Engineer: One loop aspartate on this target, an M67 family metallopeptidase from Sphingomonas, hydrogen-bonds to three consecutive backbone positions of our starting 84-residue minibinder.

The target: MNPVFSSDLLLDLLRRADGRRHEICGILRGIGPEVVRADPAANVAPDPARHFEIDPGALLAAWRDTRRPDAPGIAGWYHSHPSGDPDPSPTDAARADPDGRLWLIMGGGVARVWRAVPAGLRHGRFDPVRFLVRANRVDIWCEAVQMDDTGTLTSIGQREVRR

The starting binder: MELKEIFDKKFKKKLKNKDPSAIGYIGYEVFLELKEDFSAEELIEAYKEFKEKAEKYFKKNGYGRLLRNSEAFYEKFKEDVKKQ

Structure prediction before any mutation:
Amino acid sequence: MNPVFSSDLLLDLLRRADGRRHEICGILRGIGPEVVRADPAANVAPDPARHFEIDPGALLAAWRDTRRPDAPGIAGWYHSHPSGDPDPSPTDAARADPDGRLWLIMGGGVARVWRAVPAGLRHGRFDPVRFLVRANRVDIWCEAVQMDDTGTLTSIGQREVRR
Amino acid sequence: MELKEIFDKKFKKKLKNKDPSAIGYIGYEVFLELKEDFSAEELIEAYKEFKEKAEKYFKKNGYGRLLRNSEAFYEKFKEDVKKQ
């Protein structure tokens, strides 16, 4: 099942990453196929310009929160590449568990979504994921999204899907 | 021995039907719950044994992120168990 994001959430994520010289990161929270929230976390990597490591306190808090009835689960992670490349690096692949979780990666105003799997197509770990972007009245089927210079979200590889 | 038996029972119950990502955080939470019954020193030693066993499993299965988190969770536990 392909993940679903609101346009507002994706735009918020791209704004968080915009112009940052360090990798930002956080935790994707989901209910069913929908990613409903993206919890920011401190990047505690020793070299945060080139790597990310989610603050362990944030990880523990997120897992504890999933124990509440109807709390969104841990759907995956997000991070940014100051280099501008929204594709996973070999380092990302070496550090990713083959657990089926989503990786939303941002670079150069673009966001792509990947799934960490055994023997994935990219670097032996990541398969690209098509996703639905939920706007007010329509869902849009996407391979990526991009924030333009006016702060407007546009879709790449899109196909409109009526709800 | 008593601590280990209590931990194993609580851990196994909470881990039921969960994937490997739960090992670290459930272990952390169960040990923290036991601070009412055992000293910080006893818990830190028992946690270290649990962590080493979990890390062998993570290494064997290529769970590099869980392996890195395991060390970070242990360091945080050592801080948290000493807080009153």
């Amino acid at each position: 099942m392909n993940p679903v994001f609101s346009s507002d959430l994706l735009l918020d994520l791209l704004r968080r990453a915009d112009g940052r010289r360090h990798e930002i990161c956080g935790i994707l929270r989901g209910i069913g196929p929908e990613v409903v929230r993206a919890d920011p976390a401190a990047n505690v990597a020793p070299d945060p310009a080139r790597h990310f490591e989610i603050d362990p306190g944030a990880l523990l808090a997120a897992w504890r929160d999933t124990r509440r009835p109807d709390a969104p689960g841990i759907a995956g992670w997000y991070h940014s590449h100051p280099s501008g490349d929204p594709d996973p690096s070999p380092t990302d692949a070496a550090r990713a568990d083959p657990d089926g979780r989503l990786w939303l990666i941002m670079g150069g105003g673009v966001a792509r979504v990947w799934r960490a799997v055994p023997a994935g197509l990219r670097h032996g770990r990541f398969d690209p994921v098509r996703f639905l972007v939920r706007a007010n009245r329509v869902d849009i089927w996407c391979e990526a999204v991009q924030m333009d210079d006016t702060g407007t979200l546009t879709s790449i590889g899109q196909r409109e899907v009526r709800r | 021995m008593e601590l280990k038996e209590i931990f194993d029972k609580k851990f196994k119950k909470k881990l039921k039907n969960k994937d490997p990502s739960a090992i670290g955080y459930i272990g952390y939470e169960v040990f923290l719950e036991l601070k009412e019954d055992f000293s910080a020193e006893e818990l830190i030693e028992a946690y270290k044994e649990f962590k080493e066993k979990a890390e062998k499993y993570f290494k064997k299965n290529g769970y590099g992120r869980l392996l890195r988190n395991s060390e970070a969770f242990y360091e945080k536990f050592k801080e948290d168990v000493k807080k009153q």

Analyst: That is target Asp97, and beside its loop lies a helix with exposed hydrophobic side chains. All structures and outcomes here are computed predictions, untested by experiment.

Engineer: What does Y63E do to the binder's affinity?

Analyst: Lowers it sharply, by prediction. Binder Tyr63 sits in a loop, resting against target Asp97 and Pro98. The mutant has no reliable pose, but glutamate probably sacrifices ring packing while bringing negative charge toward Asp97.

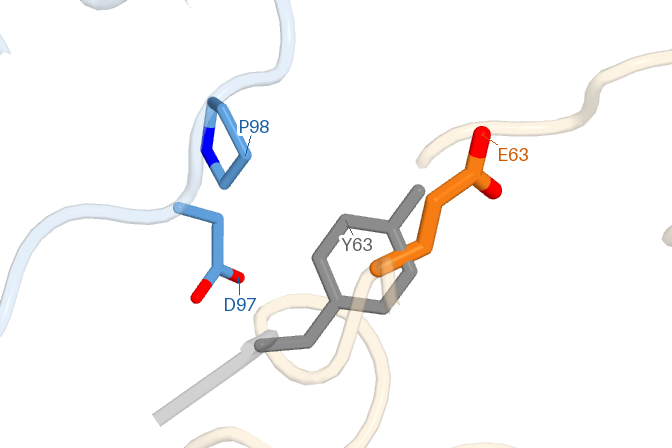
Y63E overlaid on the earlier pose near target Asp97 and Pro98, with the old side chain gray, the new orange and target residues blue. Throughout, dashed lines are the polar contacts of just the one model drawn; the text counts only contacts that most of the models share.

Engineer: I need something at least as good as the current lead. Does R65S qualify?

Analyst: No, it is predicted to fall far short. Binder Arg65, in helix 4, lies against target Trp77 and hydrogen-bonds through its backbone to Asp97. The mutant cannot be placed confidently; serine is presumably too short to reach the tryptophan.

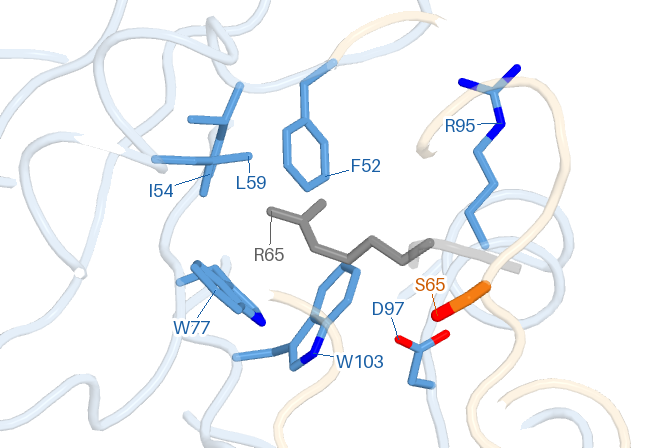
R65S overlaid on the earlier pose near target Trp77 and Asp97.

Engineer: Tighter or looser after R65Y?

Analyst: Looser in the prediction, again with an uncertain pose. Tyrosine offers bulk, but may not reproduce arginine's flexible reach to target Trp77 or its charge near Asp97.

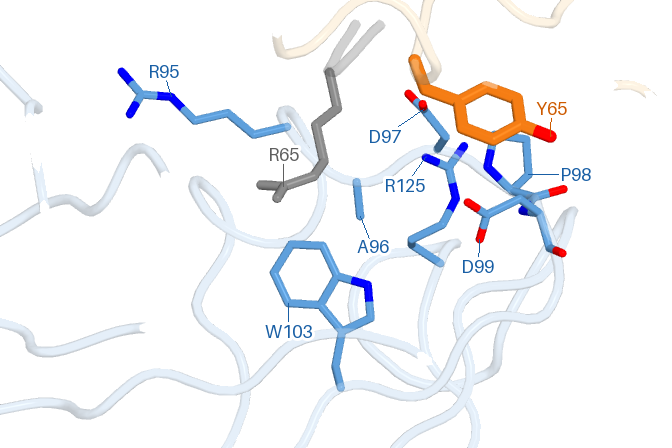
R65Y overlaid on the earlier pose near target Arg95, Asp97 and Trp103.

Engineer: How does Y63Q affect affinity?

Analyst: Predicted affinity drops steeply, and no dependable pose emerges. Glutamine is neutral, so charge alone cannot explain both losses here. The ring against target Asp97 and Pro98 likely matters.

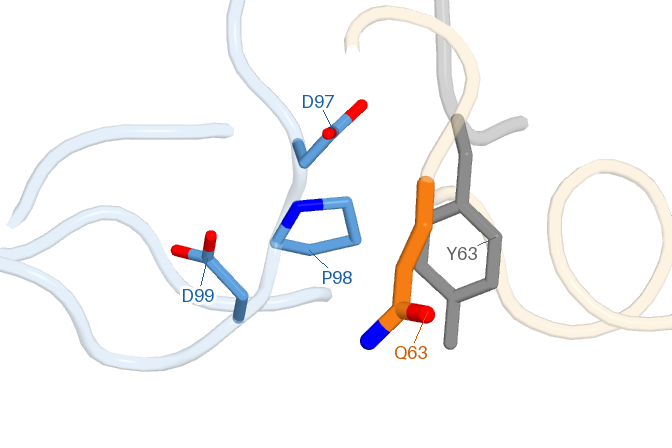
Y63Q beside target Asp97, Pro98 and Asp99.

Engineer: Does F73Q at least match the current lead?

Analyst: No, it is computed to be far worse. Binder Phe73, in helix 4, covers target Pro56, Leu59 and Leu60. The mutant's placement is unresolved, but a polar amide seems ill suited to that hydrophobic patch.

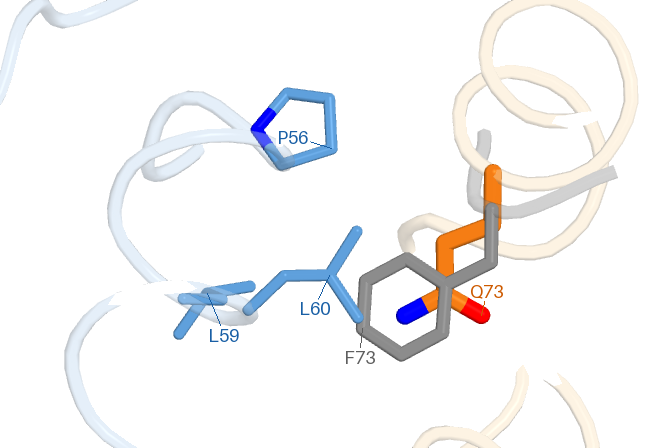
F73Q overlaid on the earlier pose near target Pro56, Leu59 and Leu60.

Engineer: Tighter or looser with E33D?

Analyst: Neither, really, as modelled. At this helix 2 position, neither acid holds a steady target contact. Binder Tyr25 picks up packing against target Arg64 without evident benefit, so the starting design remains the current lead.

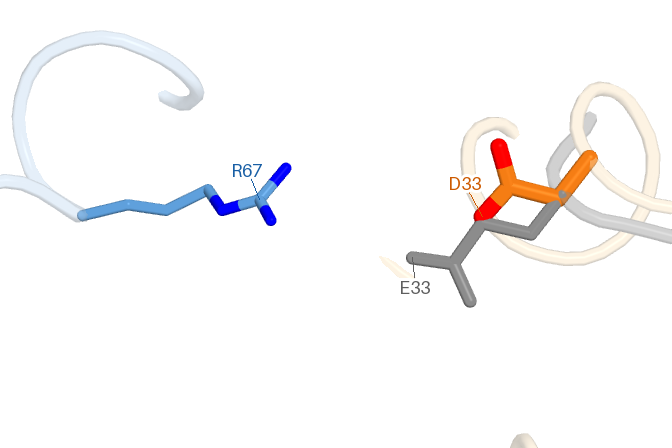
E33D with target Arg67.

Engineer: What does E29D do to affinity?

Analyst: Raises it greatly, by prediction, making this the current lead. Binder Asp29, in helix 2, keeps glutamate's salt bridges to target Arg64 and Arg67 but no longer packs against Arg67. Binder Gly64 and Arg65 gain backbone hydrogen bonds to target Ala96 and Arg95 respectively, and binder Lys14 loses its like-charge approach to Arg67. The shorter acid may let the whole binder seat better.

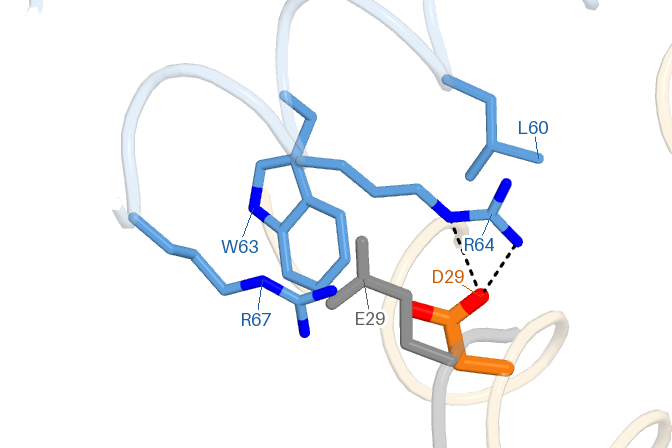
E29D beside target Arg64 and Arg67.

Engineer: Does adding Y25R clear that new bar?

Analyst: No, it misses by a wide predicted margin. Binder Tyr25, in helix 2, nestles against target Leu59, Leu60 and Trp63. Arginine leaves no trustworthy pose, plausibly because it puts charge on a nonpolar surface.

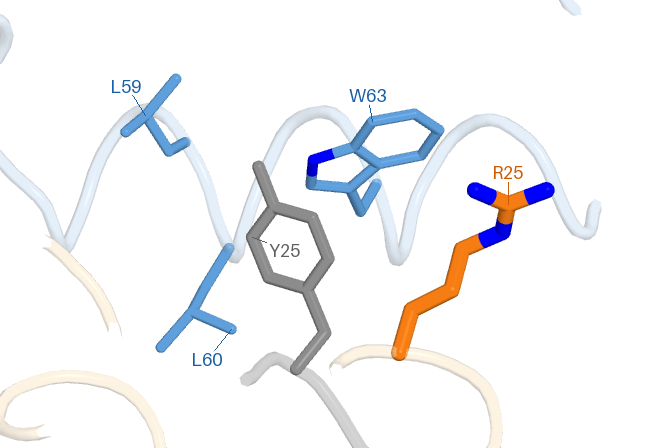
Y25R beside target Leu59, Leu60 and Trp63.

Engineer: Tighter or looser after K76F?

Analyst: Tighter, the prediction says, and the edit is kept alongside E29D. Binder Lys76, in helix 4, touches target Pro56 and Gly57; phenylalanine also reaches Leu60. A ring probably suits this hydrophobic patch better. Other contacts shift too: binder Ser21 gains a hydrogen bond to target Arg101, while binder Gly64 loses its bond to Ala96.

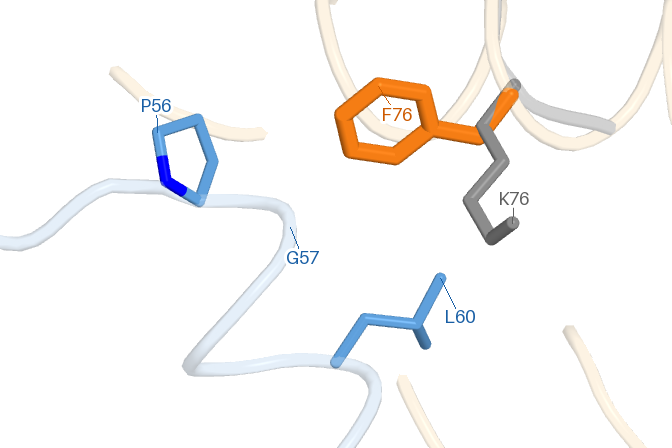
K76F near target Pro56, Gly57 and Leu60, with the old binder overlaid on the new pose.

Engineer: What happens to affinity with R65F?

Analyst: It is predicted to fall sharply. Phenylalanine keeps the contact with target Trp77 and the backbone bond to Asp97, and adds packing against Leu59 and Asp97, though binder Asn69 loses target Pro56. Those contacts hardly explain the drop. All three replacements remove Arg65's positive charge, which may be what counts.

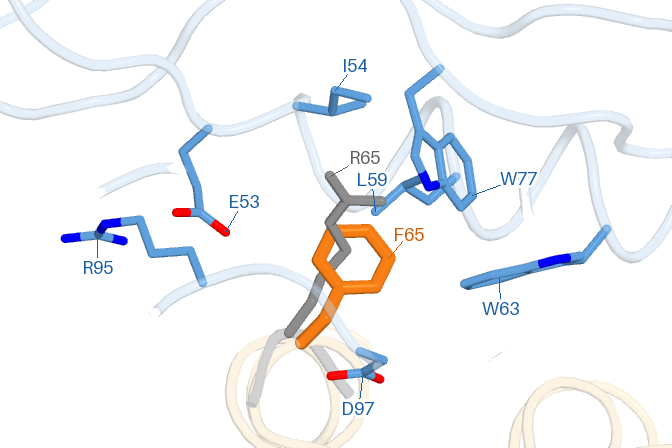
R65F among target Leu59, Trp77 and Asp97.

Engineer: Is D19A at least as good as the current lead?

Analyst: No, far worse, as computed. Binder Asp19, in a loop, forms a salt bridge with target Arg101, whereas alanine makes no lasting contact. Binder Ser21 also loses its hydrogen bond to Arg101, suggesting that a small polar network comes apart.

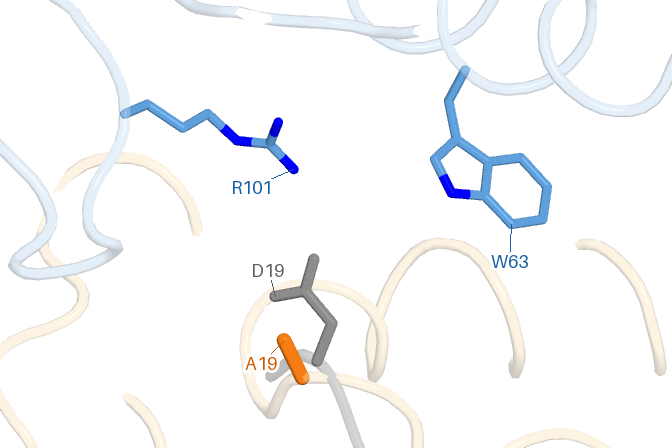
D19A near target Trp63 and Arg101.

Engineer: Does N69Q tighten or loosen binding?

Analyst: Loosens it greatly in the prediction. Binder Asn69, in helix 4, rests on target Pro56; glutamine meets Leu59 instead, and binder Asp29 loses packing against target Arg67 that it regains in the K76F lead. The extra carbon may fit this spot poorly.

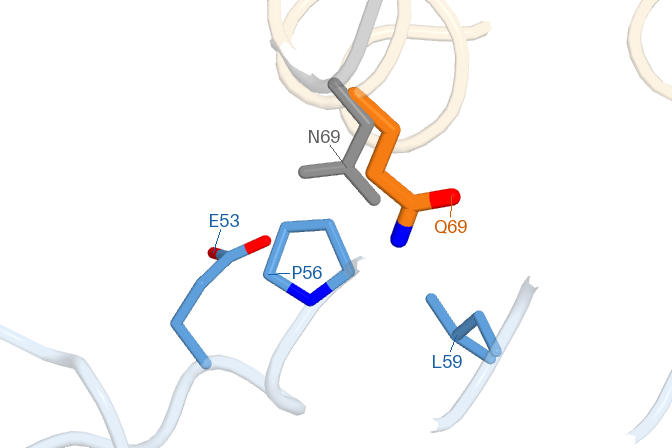
N69Q near target Glu53, Pro56 and Leu59.

Engineer: What does Y28L do to affinity?

Analyst: Modelled affinity falls a long way. Both side chains touch target Leu60 from helix 2, but binder Phe76 loses target Pro56 and Gly57. Target Arg67 gains a salt bridge to binder Glu33, yet has binder Lys14's like charge nearby again. Tyrosine may help position both helices.

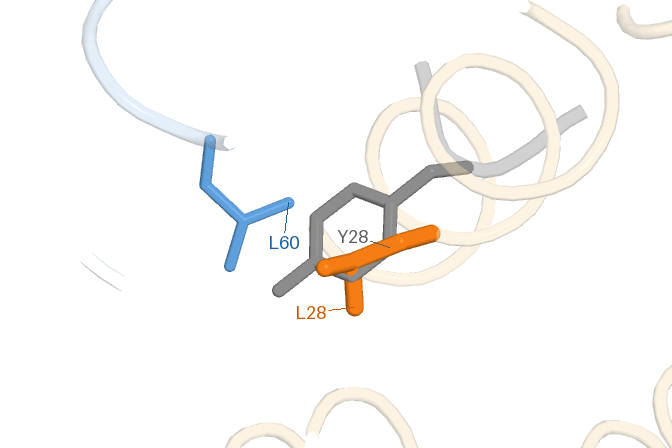
Y28L beside target Leu60.

Engineer: Does D19E meet the current lead's standard?

Analyst: Yes, it is predicted to match it, though the edit is not carried forward. Glutamate preserves the salt bridge to target Arg101. Taken with D19A, that suggests charge matters more than length here.

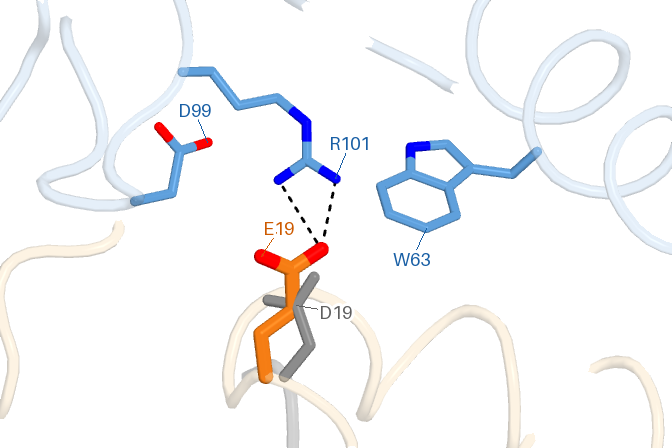
D19E near target Asp99 and Arg101.

Engineer: Tighter or looser after L66S?

Analyst: Tighter, as modelled, and this becomes the current lead. Binder Leu66, near the start of helix 4, bonds to target Asp97 only through its backbone. Serine keeps that bond and adds one from its hydroxyl, a likely source of the gain. Among other shifts, binder Gly62 gains a backbone bond to target Arg125, while binder Phe76 loses Leu60.

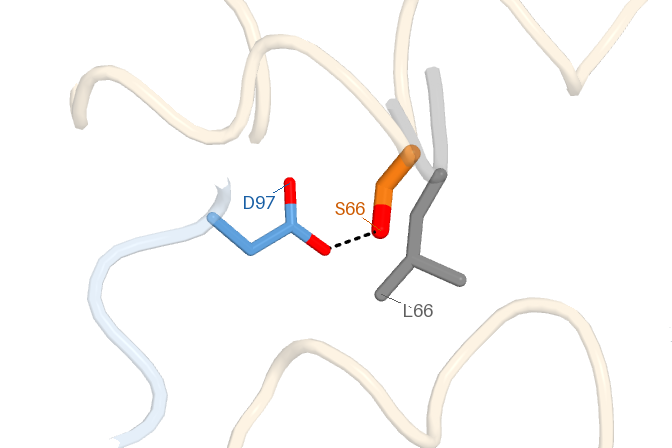
L66S beside target Asp97.

Engineer: How does F73L change affinity?

Analyst: It lowers predicted affinity drastically. Binder Phe73 lies against target Pro56 and Leu60, and the mutant has no convincing pose. With leucine and glutamine both losing, the ring's size or shape probably matters beyond hydrophobicity.

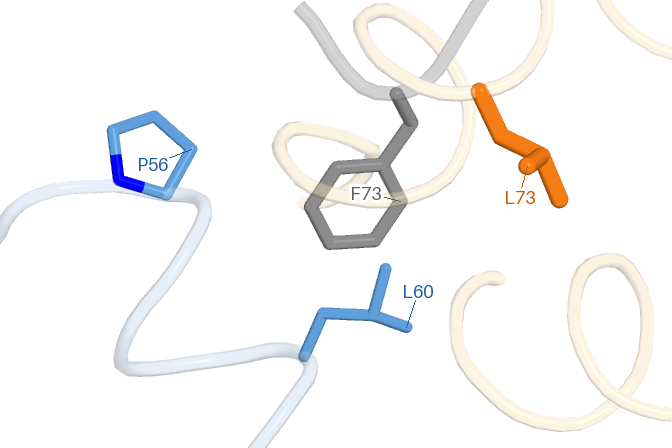
F73L overlaid on the earlier pose near target Pro56 and Leu60.

Engineer: Which design is best overall?

Analyst: The one carrying E29D, K76F and L66S, predicted to be far better than the start, with a confidently modelled interface.

Its sequence: MELKEIFDKKFKKKLKNKDPSAIGYIGYDVFLELKEDFSAEELIEAYKEFKEKAEKYFKKNGYGRSLRNSEAFYEFFKEDVKKQ

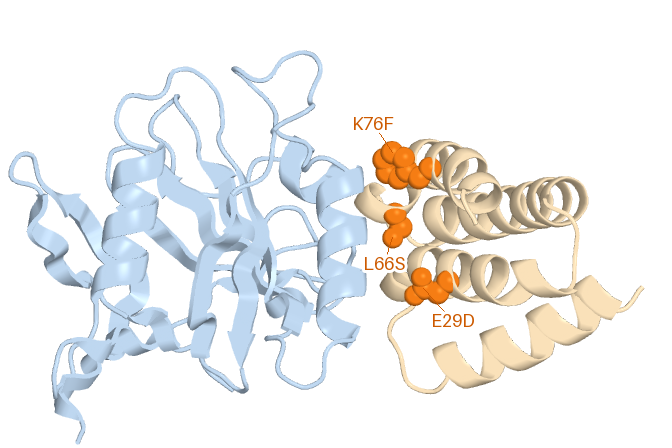
The final complex, with the target pale blue, the binder pale orange and the side chains changed by E29D, K76F and L66S as orange spheres.

Engineer: So what does this target want from a binder?

Analyst: Around target Asp97, the predictions favor backbone hydrogen bonds from binder positions 64 to 66, a serine hydroxyl at 66, Tyr63 alongside, and Arg65 reaching target Trp77. Over the target's hydrophobic stretch from Pro56 to Trp63, they favor aromatic rings at binder positions 25, 28, 73 and 76, with compact Asn69 nearby. At the edges they favor acids: aspartate at binder position 29, facing target Arg67, and either acid at 19, although Asp19's contact in the final model is with target Asp99 rather than Arg101.

They disfavor trading the rings at 25, 63 or 73 for polar side chains, shrinking 28 or 73 to leucine, replacing Arg65, lengthening Asn69, or removing the acid at 19.